The binder, a nanobody, covers a patch of loops and short strand segments on copper resistance protein C from Enterobacteriaceae, where hydrophobic side chains lie among charged ones.

Target sequence: MAFSAPSRRLALLLLASTFATPAAWAHAHLTHQYPAANAAVTAAPQALTLNFSEGIEPGFSGATITGPQQESIKTRPAKRNEQDKTQLIIPLEQPLKPGTYTVDWHVVSVDGHKTKGKYTFSVK

Starting nanobody: EVQLVESGGGLVQPGRSLTLSCAASGFTIIGLYMGWYRQAPGKQRELVAAIFGELTNYADSVKGRFTISRDNAKNSIYLQMNSLRPEDTALYYCAARRLGSEWAYWGQGTQVTVSS

Predicted complex (target, then binder):
Amino acid sequence: MAFSAPSRRLALLLLASTFATPAAWAHAHLTHQYPAANAAVTAAPQALTLNFSEGIEPGFSGATITGPQQESIKTRPAKRNEQDKTQLIIPLEQPLKPGTYTVDWHVVSVDGHKTKGKYTFSVK
Amino acid sequence: EVQLVESGGGLVQPGRSLTLSCAASGFTIIGLYMGWYRQAPGKQRELVAAIFGELTNYADSVKGRFTISRDNAKNSIYLQMNSLRPEDTALYYCAARRLGSEWAYWGQGTQVTVSS
């Protein structure tokens, strides 16, 4: 039974194959941001940073920032931190005034999947 | 054998248009990141335009003038270059890679010269 059973060895090979396939089902999820969601910061940031659960393609990723008066906040083109390819950087053109800001983000992960979401933060 | 072959380069006057083609053989471009890059003498190679599925990205210097497109049936990508300027003079390369890969297949390039 134990050592000449081909179904046990075939099952082990099938389990190894099954184990290798689930890694392709991945979507980038926001894991950390600065300023943090729902945070109130006292110093206006020079850039927003958004960290994801996997690597992102910066050329197809970005964010729209809406200010407390529903105004669109000007940003420089989004870029990836090349020392941490899970981090999207959104440089700001001008210091943010006090108020609550809404960040609408979208990314394309290295798996080719698109994800999006939003969060808020405040500047004191 | 895997190949990317660019064509359509040439000498043109400022303000005119050119269309570059890049035909892939030995692999399908479906599901790949495809891009056009250029290198002028004495400069580093730079991204001009990229396409992945329906998503496109352009260098700021060419936005509004250049358009990248893909034809899956012909296994090819194209670069429509309008309103050409002397600073667009460069050797133009086609590249293909998977998302997240740091290496790509490269073509040999096609020369575009914009001059009076």

Residues are numbered sequentially along each chain, not by an antibody scheme. All structures, and all judgments of whether a substitution helps, hurts or preserves binding, are computed rather than measured. Each mutant is made from and compared with the running best, initially the starting nanobody.

What does Phe52Leu + Leu99Phe do? In the binder, Phe52 of CDR2 rests against target Phe60 and Gly112, and Leu99 of CDR3 against target Glu57 and Val110.

Result: The modelled interface deteriorates sharply, with no reliable placement of the binder. Lost aromatic surface at 52 or crowding at 99 could be responsible.

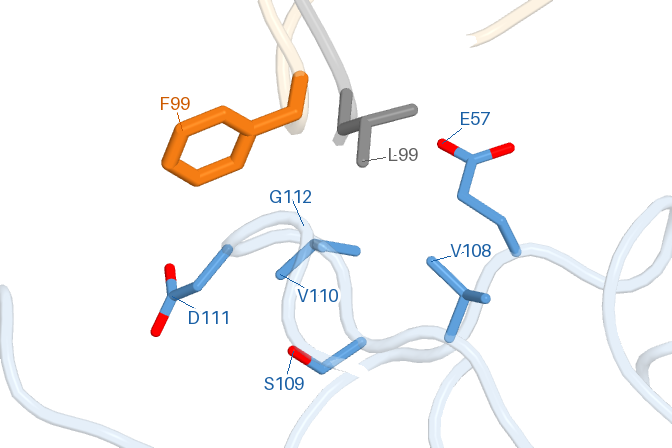
Leu99Phe is laid onto the earlier pose near target Glu57 and Val110, with the old side chain gray, the new one orange and target residues blue. Each close-up shows one of several predicted models, with close polar atoms joined by dashes; the text follows the consensus of the predictions, so the two can differ.

How does Gly53Asp fare, given that this CDR2 glycine makes no steady contact with the target?

Result: It comes out ahead in the prediction and becomes the running best. Asp53 forms a salt bridge with target Lys114, and neighbouring binder Glu54 gains one too. Negative charge here probably complements the lysine.

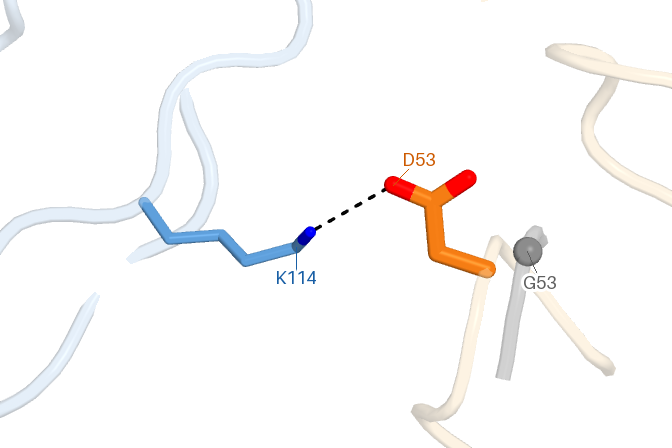
Gly53Asp is shown with target Lys114.

What happens when Leu99Ala shortens the side chain lying against target Glu57 and Val110?

Result: The substitution is predicted to be tolerated, with little change, and is not carried forward. The binder shifts: Ala99 meets target Asp111, and binder Gly100 trades its hydrogen bond to target Glu57 for one to the Val110 backbone. Binder Glu102 loses its salt bridge with target Lys85. Gains and losses may roughly cancel.

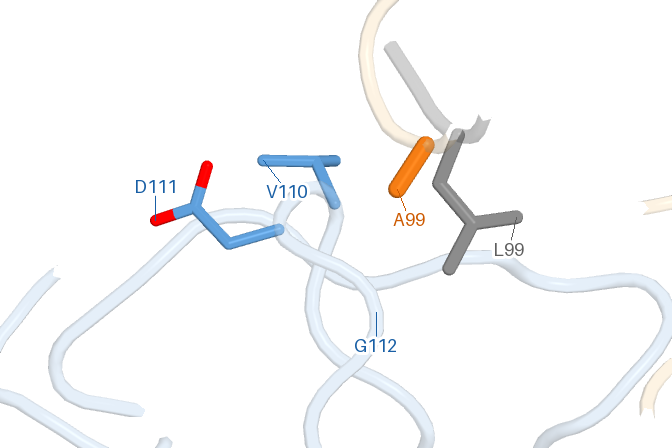
Leu99Ala appears near target Val110 and Asp111, with the old binder laid onto the new pose.

How does Leu99Tyr affect the same contact with target Glu57 and Val110?

Result: This mutant is far less likely to bind, by the model, and finds no convincing pose. An aromatic ring may be too bulky here, so Leu99 stays.

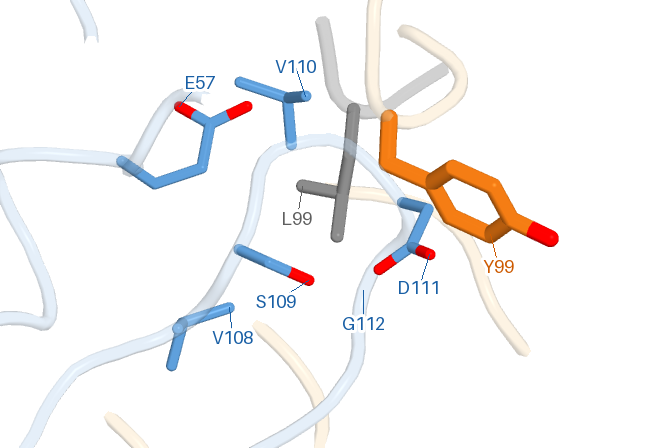
Leu99Tyr is shown beside target Glu57 and the stretch from Val108 to Gly112.

What follows from Phe52Trp + Glu54Asp? In the running best, Phe52 touches target Phe60, Val108 and Gly112, while Glu54 pairs with target Lys114.

Result: The modelled interface improves, and both substitutions are kept. Trp52 retains the old contacts and also reaches Lys114, while Asp54 preserves the salt bridge. The larger ring plausibly covers the patch more fully, though this mutant cannot separate the two effects.

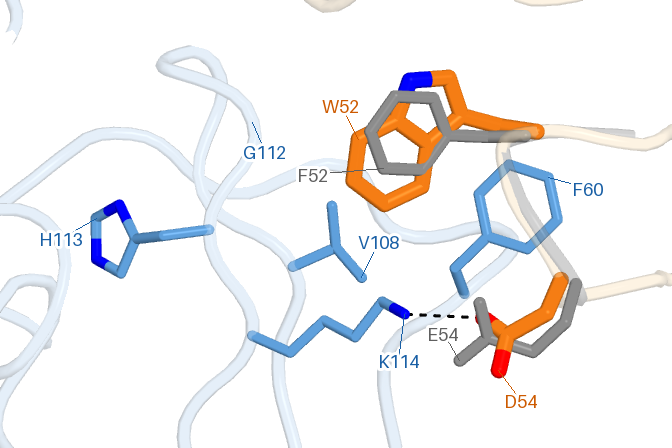
Phe52Trp + Glu54Asp is shown with target Phe60, Val108, Gly112 and Lys114.

What about Tyr33Phe + Arg97Thr? Tyr33 in CDR1 leans on target Phe60, and Arg97 in CDR3 forms a salt bridge with target Glu57.

Result: The pair is predicted to be very damaging, and the binder cannot be placed with confidence. Losing the positive charge is a likely cause, although the missing hydroxyl is not tested alone.

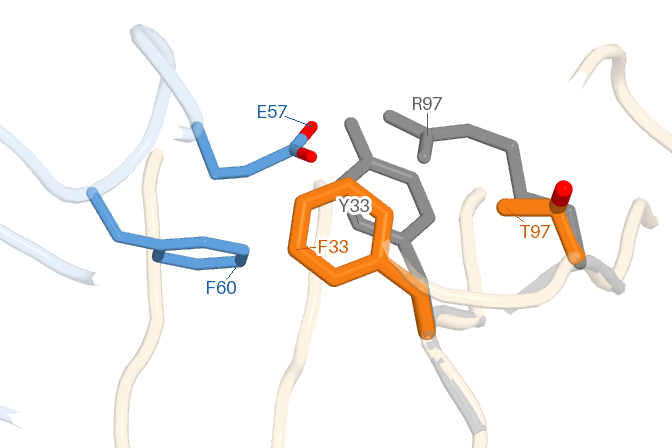
Tyr33Phe + Arg97Thr is laid onto the earlier pose beside target Glu57 and Phe60.

What does Arg97Asn do on its own, replacing the salt-bridge partner of target Glu57?

Result: It falls far behind in the prediction, without a dependable pose. Short, neutral asparagine presumably supplies neither the reach nor the charge that suits the glutamate.

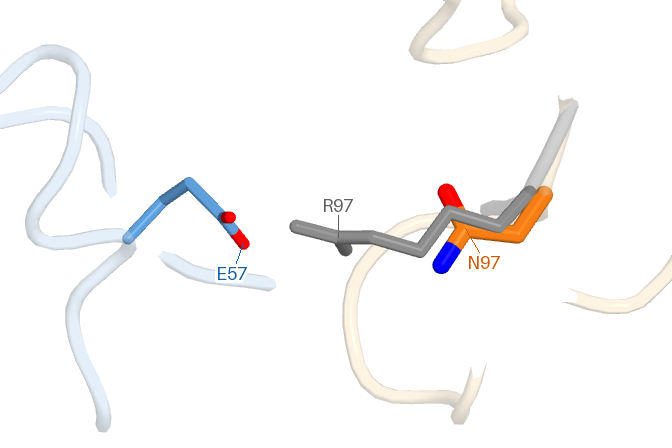
Arg97Asn is laid onto the earlier pose beside target Glu57.

How does Gly100Ile fare at a CDR3 position whose backbone hydrogen bonds to target Glu57?

Result: The mutant is a much poorer predicted binder, and its placement is uncertain. A branched side chain may crowd the target or disfavor a backbone shape that glycine allows.

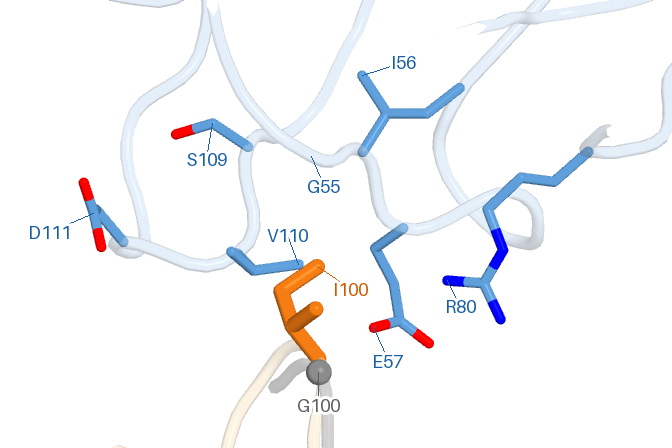
Gly100Ile is laid onto the earlier pose near target Glu57, Arg80 and Val110.

And Gly100Glu, which puts an acid at this same backbone contact with target Glu57?

Result: The modelled interface deteriorates greatly. Glu100 lies against target Val110, and the hydrogen bond is gone. Repulsion from Glu57 could contribute, but the isoleucine result suggests that side-chain bulk itself fits poorly.

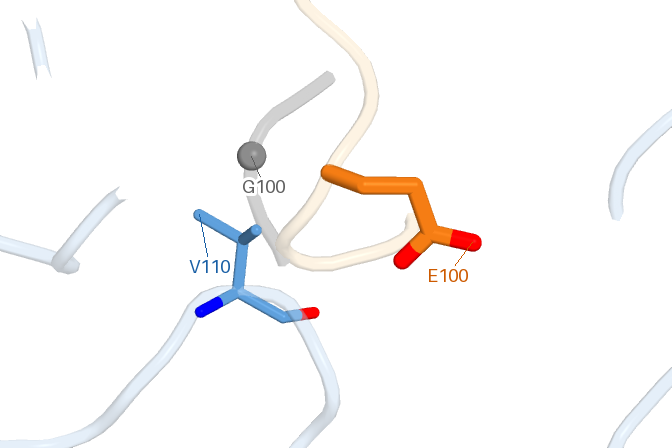
Gly100Glu appears beside target Val110, with the old binder laid onto the new pose.

What is the effect of Thr56Ile + Asn57Leu in CDR2? Binder Thr56 only grazes target Phe60, while binder Asn57 sits against target Gly59 and Phe60.

Result: This mutant comes out behind in the prediction. The new side chains make much the same contacts, while binder Glu102 loses its bridge to target Lys85. The local contacts do not explain the decline.

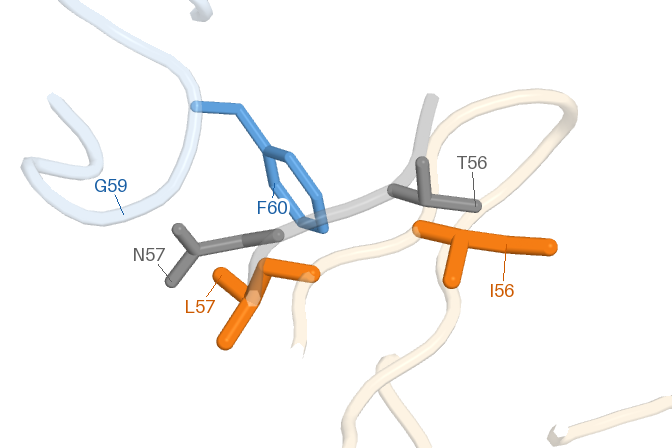
Thr56Ile + Asn57Leu is shown with target Gly59 and Phe60.

What if Leu99Gly removes the side chain that meets target Glu57 and Val110?

Result: Binding becomes less likely, by the model. Gly99 hardly reaches either residue. Binder Trp52 leaves target Lys114 and picks up Glu57, Val110 and Asp111, while binder Asp53 and Glu102 lose their salt bridges. Since alanine is tolerated, glycine may leave too little packing or too loose a loop.

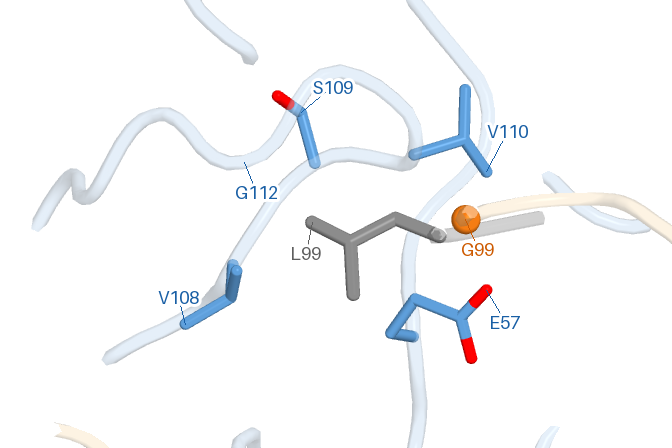
Leu99Gly is shown near target Glu57 and Val110.

How does Tyr33Val fare, exchanging the ring against target Phe60 for a small, branched side chain?

Result: It is predicted to be advantageous and joins the running best. Val33 still touches Phe60, although binder Glu102 loses its bridge to target Lys85. A compact residue may fit more easily, but the contacts offer no clear reason.

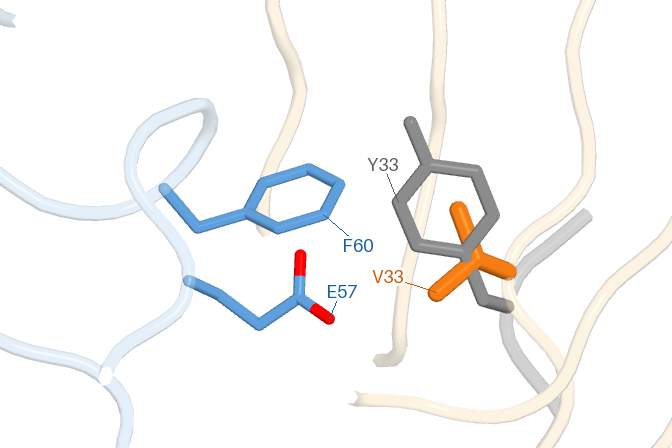
Tyr33Val is shown with target Glu57 and Phe60.

What comes of Ile51Arg + Leu99Thr? Ile51 in CDR2 just brushes target Phe60, and binder Leu99 contacts target Glu57 and Val110.

Result: The mutant is a poorer predicted binder. Arg51 remains marginal to the interface, while Thr99 keeps the old contacts, adds target Gly112 and hydrogen bonds to the Val110 backbone. These contacts do not account for the loss, and either substitution could be responsible.

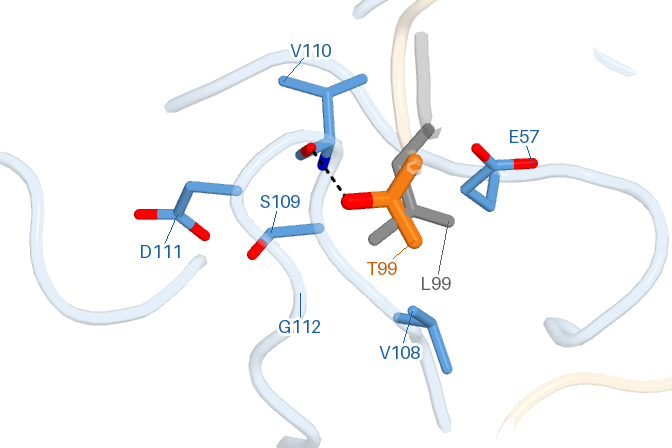
Leu99Thr is shown with target Glu57, Val110 and Gly112.

What does Asn57Asp + Arg97Met do? Binder Asn57 lies on target Gly59 and Phe60, and binder Arg97 pairs with target Glu57.

Result: The prediction puts it far behind, with no trustworthy pose. Methionine is long but cannot form a salt bridge, which fits a need for charge at 97, though the new aspartate may also hurt.

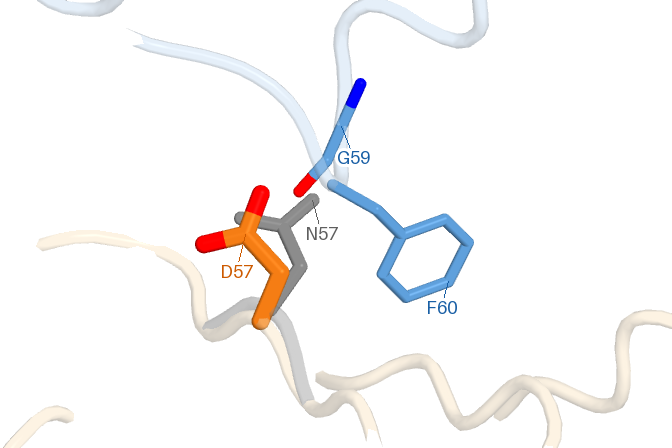
Asn57Asp is laid onto the earlier pose beside target Gly59 and Phe60.

What happens with Trp52Phe, where the tryptophan spans target Phe60, Val108, Gly112 and Lys114?

Result: The modelled interface deteriorates, so Trp52 stays. Phe52 keeps only Phe60 and Val108, and binder Asn57 loses touch with Phe60, though binder Asp53 gains packing against Lys114. This isolated reversal supports a benefit from the broader tryptophan ring.

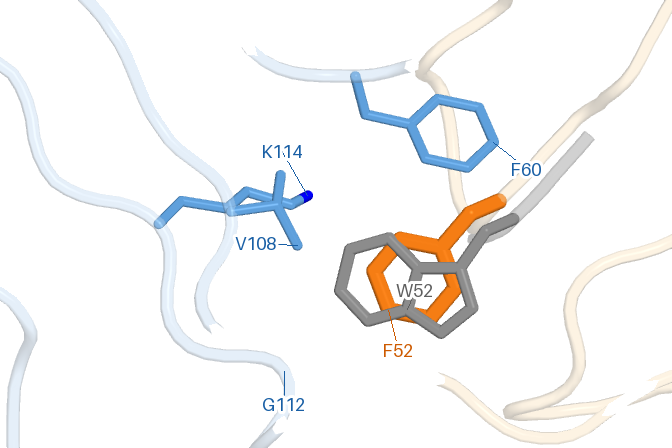
Trp52Phe is shown with target Phe60, Val108, Gly112 and Lys114.

How does Arg97Tyr + Arg98Phe fare? In CDR3, Arg97 bridges to target Glu57, which Arg98 scarcely contacts.

Result: It is much less likely to bind, by the model, and no reliable pose emerges. Every mutant lacking Arg97 behaves this way, pointing to the lost salt bridge, although the share of Arg98Phe is unknown.

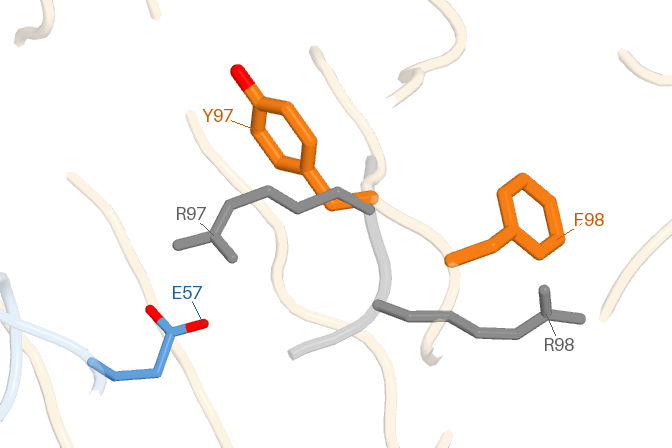
Arg97Tyr + Arg98Phe is laid onto the earlier pose beside target Glu57.

The best design overall carries Tyr33Val + Phe52Trp + Gly53Asp + Glu54Asp. It is a far better predicted binder than the start, and its interface is modelled with moderate confidence.

Final sequence: EVQLVESGGGLVQPGRSLTLSCAASGFTIIGLVMGWYRQAPGKQRELVAAIWDDLTNYADSVKGRFTISRDNAKNSIYLQMNSLRPEDTALYYCAARRLGSEWAYWGQGTQVTVSS

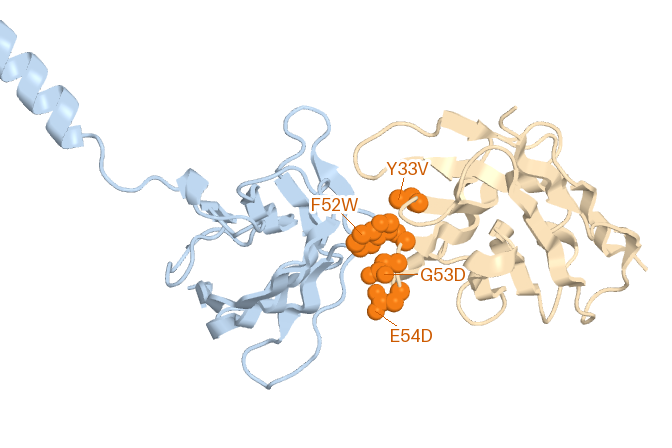
The final complex shows the target in pale blue and the binder in pale orange, with side chains that differ from the start as orange spheres.

Against this target, the predictions favor hydrophobic cover for Phe60, flanked by complementary charges. On the binder, that means a broad tryptophan at 52 and a compact valine at 33, supported by Leu55 and Asn57. Acids at 53 and 54 pair with target Lys114, though aspartate is not shown to beat glutamate at 54. Target Glu57 is best met by Arg97 and the backbone of Gly100, with leucine at 99 also reaching target Val110; alanine there is tolerated. The bridge to target Lys85 appears dispensable. The predictions argue against removing the charge at 97, adding bulk at 100, shrinking the ring at 52, placing an aromatic residue or glycine at 99, and making 56 and 57 hydrophobic together.